The starting design is an 82-residue minibinder that lays two helices against a mostly helical face of its target, a bacterial chemoreceptor zinc-binding domain-containing protein. All structures and binding effects here are model predictions, and experiments might show otherwise.

Target: MIAETLFGIGKDLFGIFSKLDERRLQRTVRVAEYFSNLAQIIEDTSAYLKQGDYPHGECENLRFHATKMKGTIGDLIGEGEAEAYANRVMDVWEIEQMHAELIGVSPQEREDKLKILDEAAGYFRGVAAHLRVMS

Starting design: SKLEIILAKLEKIIEELKTELRKNNREYLRLANLINAGKASDGDEYLAEEIDIYLKALRREFLDFQIYYKEVKRAYEAEKAQ

In silico complex, binder last:
Amino acid sequence: MIAETLFGIGKDLFGIFSKLDERRLQRTVRVAEYFSNLAQIIEDTSAYLKQGDYPHGECENLRFHATKMKGTIGDLIGEGEAEAYANRVMDVWEIEQMHAELIGVSPQEREDKLKILDEAAGYFRGVAAHLRVMS
Amino acid sequence: SKLEIILAKLEKIIEELKTELRKNNREYLRLANLINAGKASDGDEYLAEEIDIYLKALRREFLDFQIYYKEVKRAYEAEKAQ
Repeated sequence: MIAETLFGIGKDLFGIFSKLDERRLQRTVRVAEYFSNLAQIIEDTSAYLKQGDYPHGECENLRFHATKMKGTIGDLIGEGEAEAYANRVMDVWEIEQMHAELIGVSPQEREDKLKILDEAAGYFRGVAAHLRVMS
Repeated sequence: SKLEIILAKLEKIIEELKTELRKNNREYLRLANLINAGKASDGDEYLAEEIDIYLKALRREFLDFQIYYKEVKRAYEAEKAQ
């Protein structure tokens, strides 16, 4: 599931960036903004799904951010690792399955099922916050 | 039952779409990385645009089949409960 995938990626990246050497984190605000934007896209995705709507623009924005991941963080976490994460984000087609599964469920049940997606956004915001402190 | 046959066909179509999406996502990302690095040929850029269009079409089909699958699944469960 894309929600569990994004949660796992966010958690992994938070752990990686929390342990990186300070001199490697003397980075521009650009990397923090990348993760802030990614978190916002995930939050907007969750908000659309909670309303029973398919998030057309957010799906395209997630794909776009996947294409920028290697260039943004490859030198920080390794080119191969960044590409592996980008491939997992690129597979956002599971949002269609999530949308279909939420048809006909109560607003409370949608909130419950989308909680892990909200938590994933929290991890990406945590990376951004950490990077801003260390920059 | 007829609904079981339809569900089985839909599950196969959905899995074929997932496979095609995954394949084209990998190629699109490879090309996007070349483009972003300034290493893409004109042919690479053309192919990336063609795959982008194809991926959008595949996602529209995938969305439609996911919704239809849910509708048929619901009908099947209601029929089975009678």

On the binder's first helix, Asn25 and Asn36 hydrogen-bond to the target's backbone, Arg26 pairs with its Asp91, and Leu29 rests against its Thr67, Ala86 and Asn87. On the second, Asp52 and Arg59 form salt bridges with the target's Arg63 and Glu96. Each substitution below is made in the binder and judged against the running best, initially this design.

The first design combines K18Q and L21K. Lys18 grazes the target's Gln97, and Leu21 has no steady partner. The modelled interaction gets weaker. Gln18 makes no lasting contact and Lys21 only brushes the target's Trp93, though the binder's Arg74 gains a hydrogen bond to the target's Ile103 backbone. The contacts do not explain the loss.

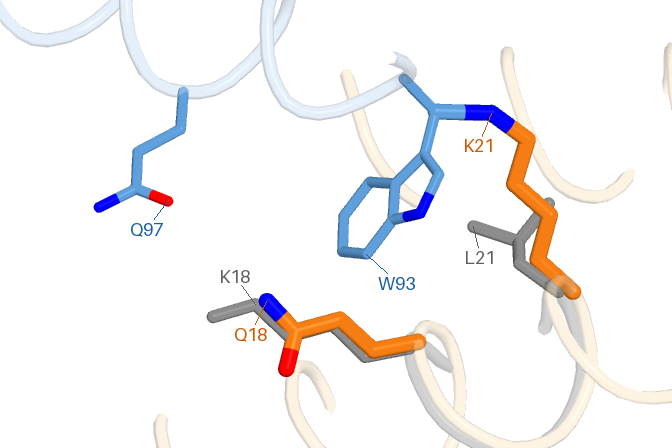
K18Q and L21K near the target's Trp93 and Gln97, with old side chains gray, new ones orange and target residues blue. These views use one predicted model apiece and draw its polar contacts as dashes; some don't hold up in repeat predictions, and the text doesn't count them.

N25I and R59M come next. Asn25 lies against the target's Met90 and bonds to its backbone, while Arg59 engages its Tyr54, Cys59 and Glu96. The pair brings a large predicted loss, and the binder has no reliable placement. Neither hydrophobic replacement can reproduce the polar bonds, so either could be responsible.

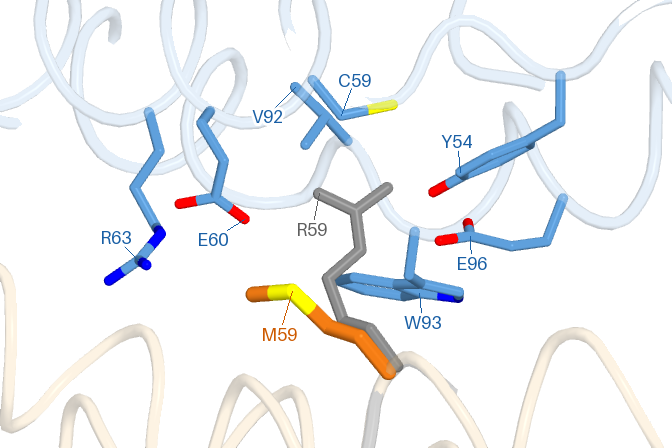
R59M, overlaid on the starting pose, among target residues including Tyr54, Cys59 and Glu96.

L21V alone shortens a leucine with no steady target contact. This is predicted to weaken binding. Val21 meets the target's Trp93 and the binder's Arg22 pairs with the target's Asp91, but the binder's Gln66 leaves the target's Glu96. Valine's poorer fit to helices may contribute.

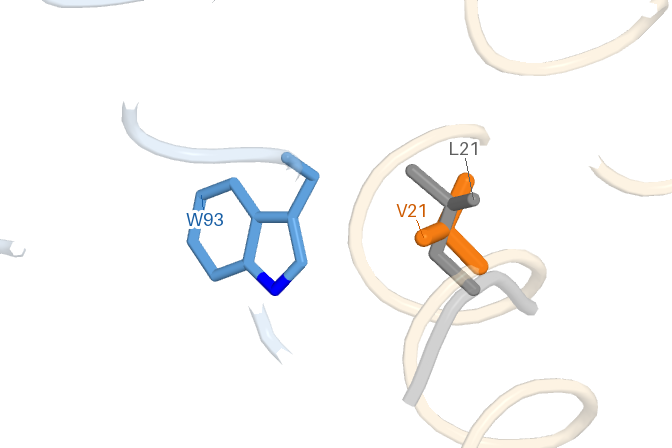
L21V beside the target's Trp93.

R26N and Y28L replace an arginine that engages the target's Asn87 and Asp91 and a tyrosine resting on its Thr67. This design is far less likely to bind, by the model, which finds no dependable arrangement. Asparagine cannot keep the salt bridge and leucine offers less surface than tyrosine, but their effects cannot be separated.

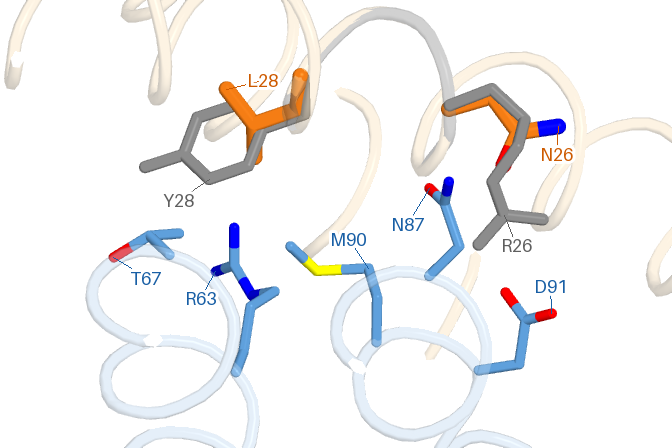
R26N and Y28L, overlaid on the starting pose, near the target's Thr67, Asn87 and Asp91.

Another design pairs L29R with F62Y. Leu29 sits against the target's Thr67, Ala86 and Asn87, and Phe62 against its Glu96. The modelled interaction gets much weaker, and the docking becomes uncertain. A long, charged arginine may not fit the leucine's space, though the added hydroxyl on the ring could also interfere.

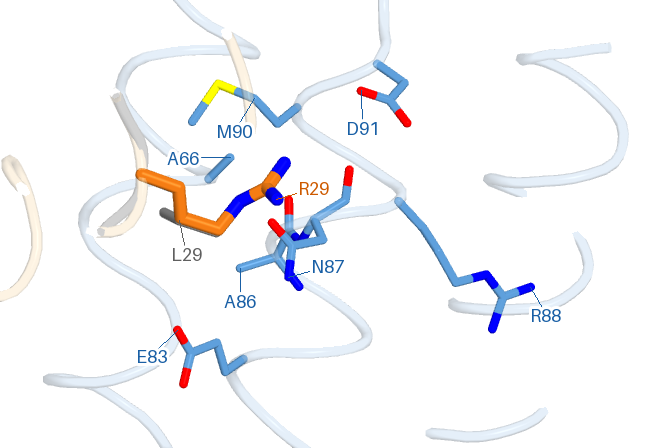
L29R, overlaid on the starting pose, near the target's Glu83, Ala86 and Asn87.

L21F puts an aromatic ring in place of Leu21, which still has no regular partner. The result is a large predicted loss, with no trustworthy pose. Since phenylalanine is also hydrophobic, its bulk or shape is the likelier problem.

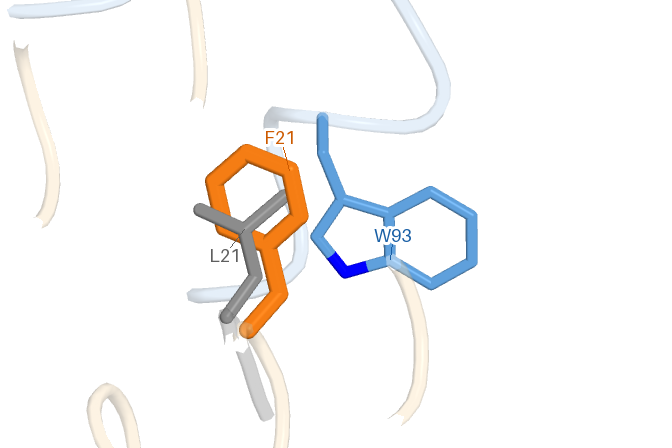
L21F beside the target's Trp93.

N36W replaces an asparagine that hydrogen-bonds to the target's Lys68 and Thr67 backbone. Binding is predicted to weaken. Trp36 lies against the target's Gly71 and makes neither bond, suggesting that extra surface does not repay the loss of a well-placed amide.

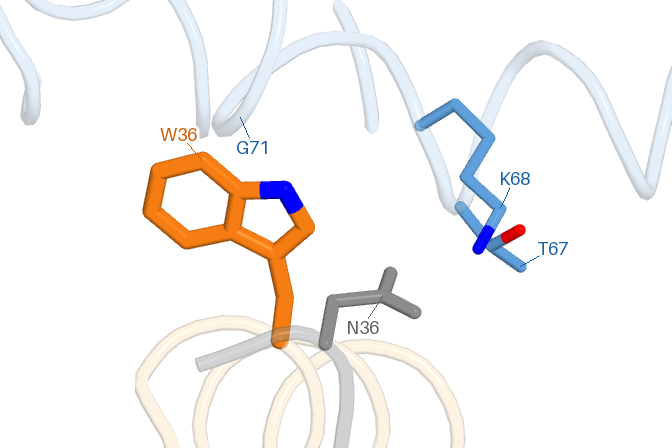
N36W with the target's Thr67, Lys68 and Gly71.

K56Y removes a positive charge close to the target's similarly charged Arg63. Predicted binding is essentially unchanged. Tyr56 finds no steady partner, and the binder's Asn33 and Gln66 lose contact with the target's Lys70 and Glu96, respectively. Any repulsion relieved may be small or offset by those losses.

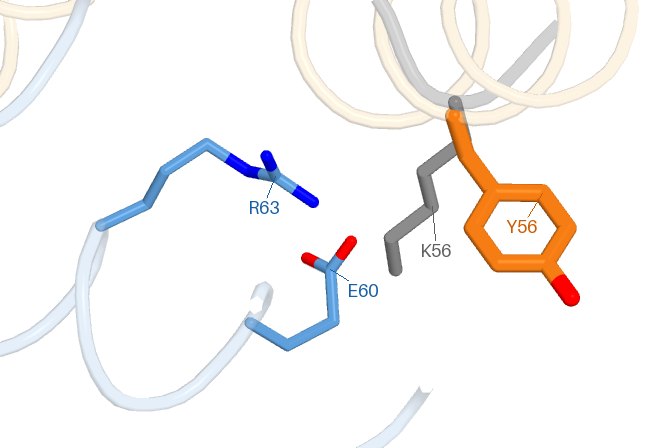
K56Y near the target's Glu60 and Arg63.

Q66A trims a glutamine lying against the target's Glu96 and Gln97. The modelled interaction gets stronger, making this the running best. Ala66 only skims the target's Ala100, but the binder's Arg59, Phe62 and Ile67 gain packing against the target's Glu96, Gln97 and Ala100, respectively. A small, helix-favoring residue probably lets its neighbors settle closer.

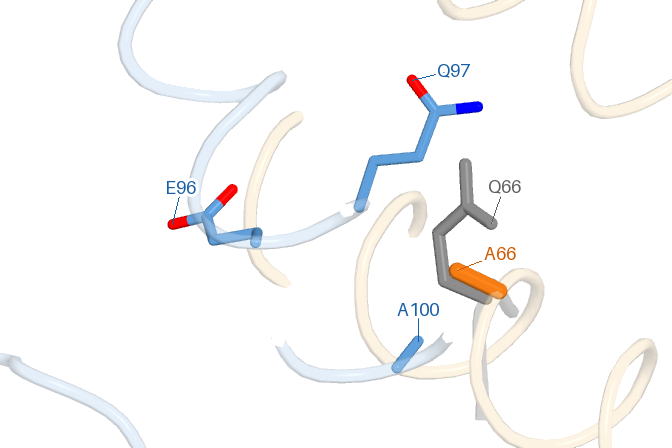
Q66A with the target's Glu96, Gln97 and Ala100.

With Ala66 in place, L21A shortens a leucine that now rests on the target's Trp93. The model predicts little change in binding, and Leu21 stays. Ala21 keeps the contact, while the binder's Leu58 reaches the same ring and its Lys18 and Arg22 leave it. These shifts may roughly cancel.

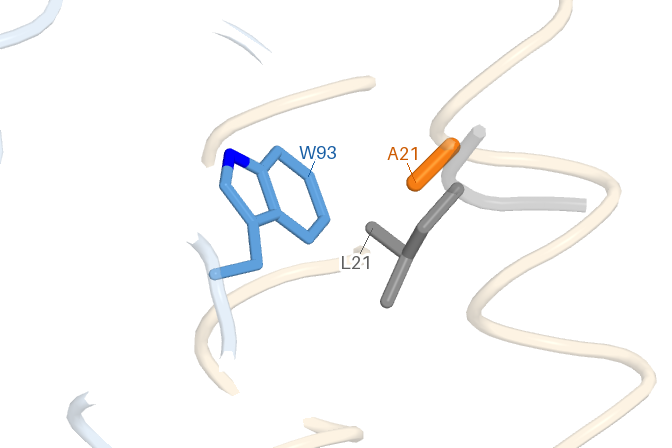
L21A next to the target's Trp93.

Y28V and F62M remove two aromatic rings: Tyr28 now touches the target's Met90, and Phe62 its Trp93 and Gln97. Together they give a predicted loss. Val28 retains Met90, but Met62 touches the target's Glu96 instead, and the binder's Ile67 and Lys70 lose contacts with the target's Ala100 and Glu101. One or both rings may help seat the helices.

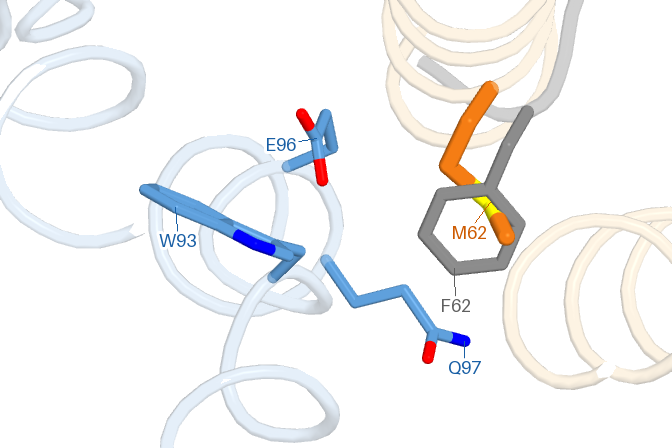
F62M with the target's Trp93, Glu96 and Gln97.

L63H changes a leucine lying against the target's Tyr54 and Glu96. The design is more likely to bind, by the model, and becomes the running best. His63 keeps both contacts and adds a hydrogen bond to the target's His99. Its polar ring seems to suit this partly polar site, filling the space while supplying a bond leucine cannot make.

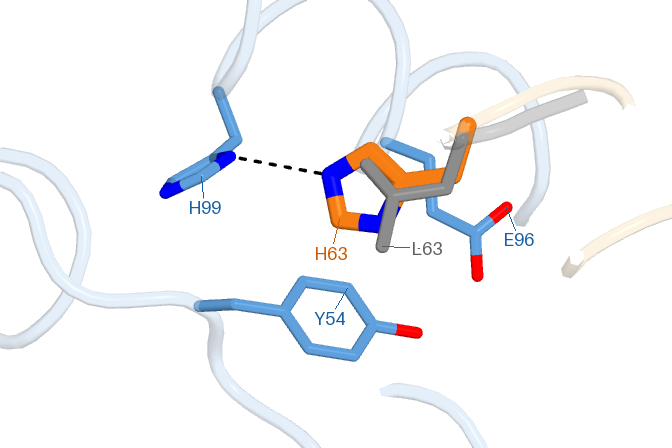
L63H among the target's Tyr54, Glu96 and His99.

R22K and R74N are then added together. Arg22 rests on the target's Trp93, and Arg74 grazes its Ile103 and Gly104. There is a predicted gain, and both substitutions join the running best. Lys22 still lies on Trp93 and Asn74 just brushes Ile103, so the contacts reveal neither the cause nor which substitution matters.

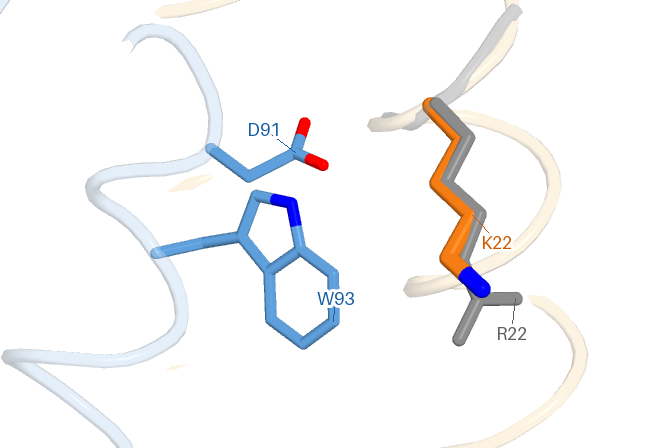
R22K near the target's Asp91 and Trp93.

K22W exchanges that lysine, resting on the target's Trp93, for a large aromatic. The modelled interaction holds about level, so Lys22 stays. Trp22 only skims the target's Asp91 and Trp93, while the binder's Asn74 gains a bond to the target's Ile103 backbone. Positive charge appears dispensable at position 22.

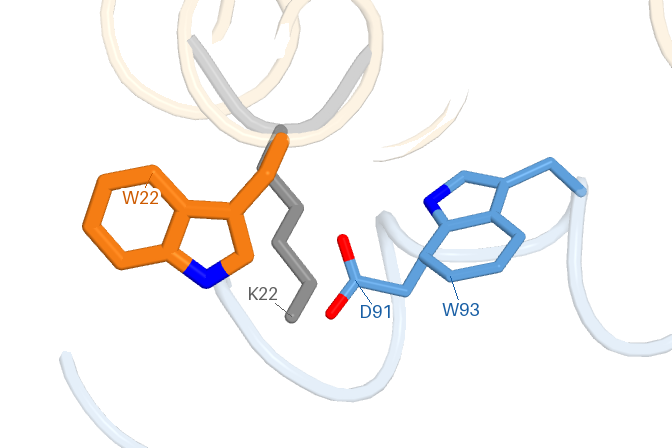
K22W near the target's Asp91 and Trp93.

F62L comes with E71I. Phe62 spans the target's Trp93, Glu96 and Gln97, whereas Glu71 has no steady partner. The combination is predicted to weaken binding sharply. Leu62 keeps only Gln97, Ile71 finds no partner, and the binder's Lys22 and Ile67 lose the target's Trp93 and Ala100. The missing ring is the likelier cause, though E71I could act through the binder's own fold.

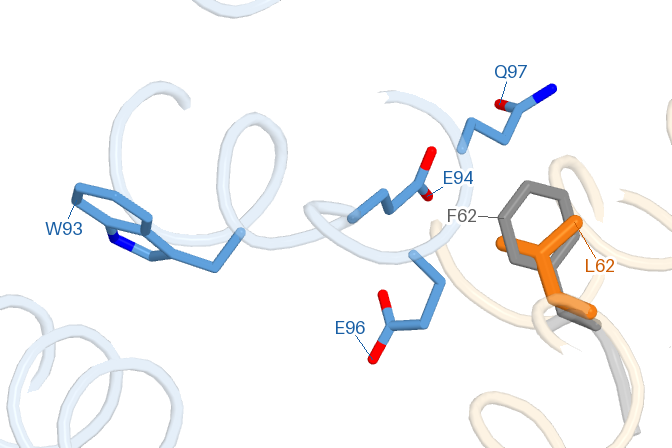
F62L with the target's Trp93, Glu94, Glu96 and Gln97.

L21A returns on the updated running best, where Leu21 still touches the target's Trp93. This time the modelled interaction gets weaker. Ala21 keeps that contact, but the binder's Asn25 loses its bond to the target's Met90 backbone, and its Arg59 and Ile67 leave the target's Val92 and Ala100. Tolerance for alanine apparently depends on the surrounding sequence.

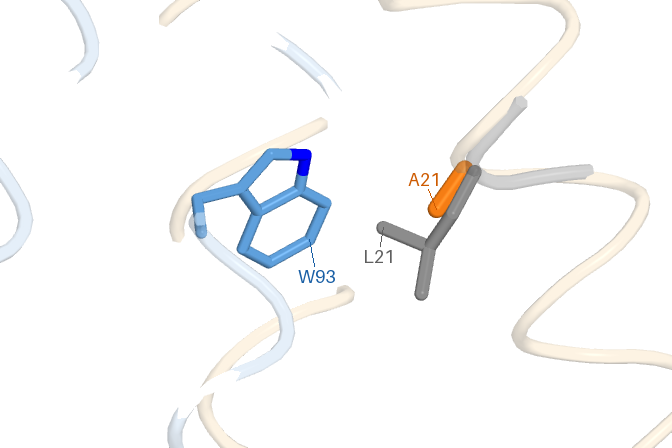
L21A against the target's Trp93.

L21E places a negative charge where leucine meets the target's Trp93. The design is much less likely to bind, by the model. Glu21 still touches the ring, but the binder's Lys22 no longer does. A carboxylate is probably costly to bury against an aromatic side chain with acidic target residues nearby.

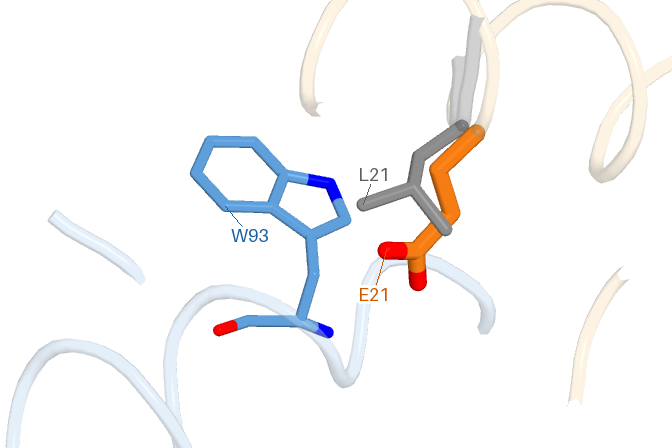
L21E beside the target's Trp93.

The best design overall carries R22K, L63H, Q66A and R74N. It has a confidently modelled interface and is predicted to bind far better than the start.

Final design: SKLEIILAKLEKIIEELKTELKKNNREYLRLANLINAGKASDGDEYLAEEIDIYLKALRREFHDFAIYYKEVKNAYEAEKAQ

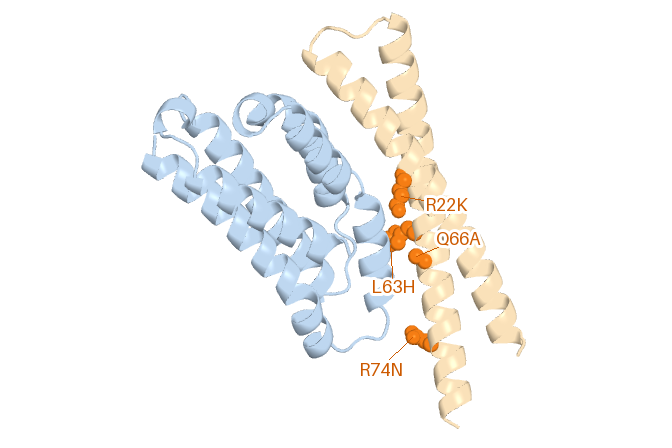
The final complex, with the target pale blue, the binder pale orange and side chains that differ from the start as orange spheres.

The predictions favor a binder that surrounds the target's Trp93 with Leu21, Phe62 and the aliphatic stems of Lys18 and Lys22. Position 21 appears to need a medium-sized hydrophobic side chain: phenylalanine and glutamate fare much worse, valine worse, and alanine at best matches leucine. Along the second helix, the model prefers a small residue at 66 near the target's Ala100, and at 63 a histidine that can both pack and hydrogen-bond to the target's His99. Binder positions 22 and 56 look more tolerant.

The predictions also favor keeping the binder's polar anchors: Asn36 at the target's Thr67 and Lys68, Asn25 at its Met90 backbone, Arg26 at its Asp91, and Arg59 at its Tyr54, Glu60 and Glu96. Of these, only Asn36 is tested alone, and the case for the binder's Tyr28, Leu29 and Phe62 likewise rests on paired substitutions. The changes to avoid, by the model, are trading these polar bonds for hydrophobic surface, removing the aromatic rings, and adding bulk or charge at position 21.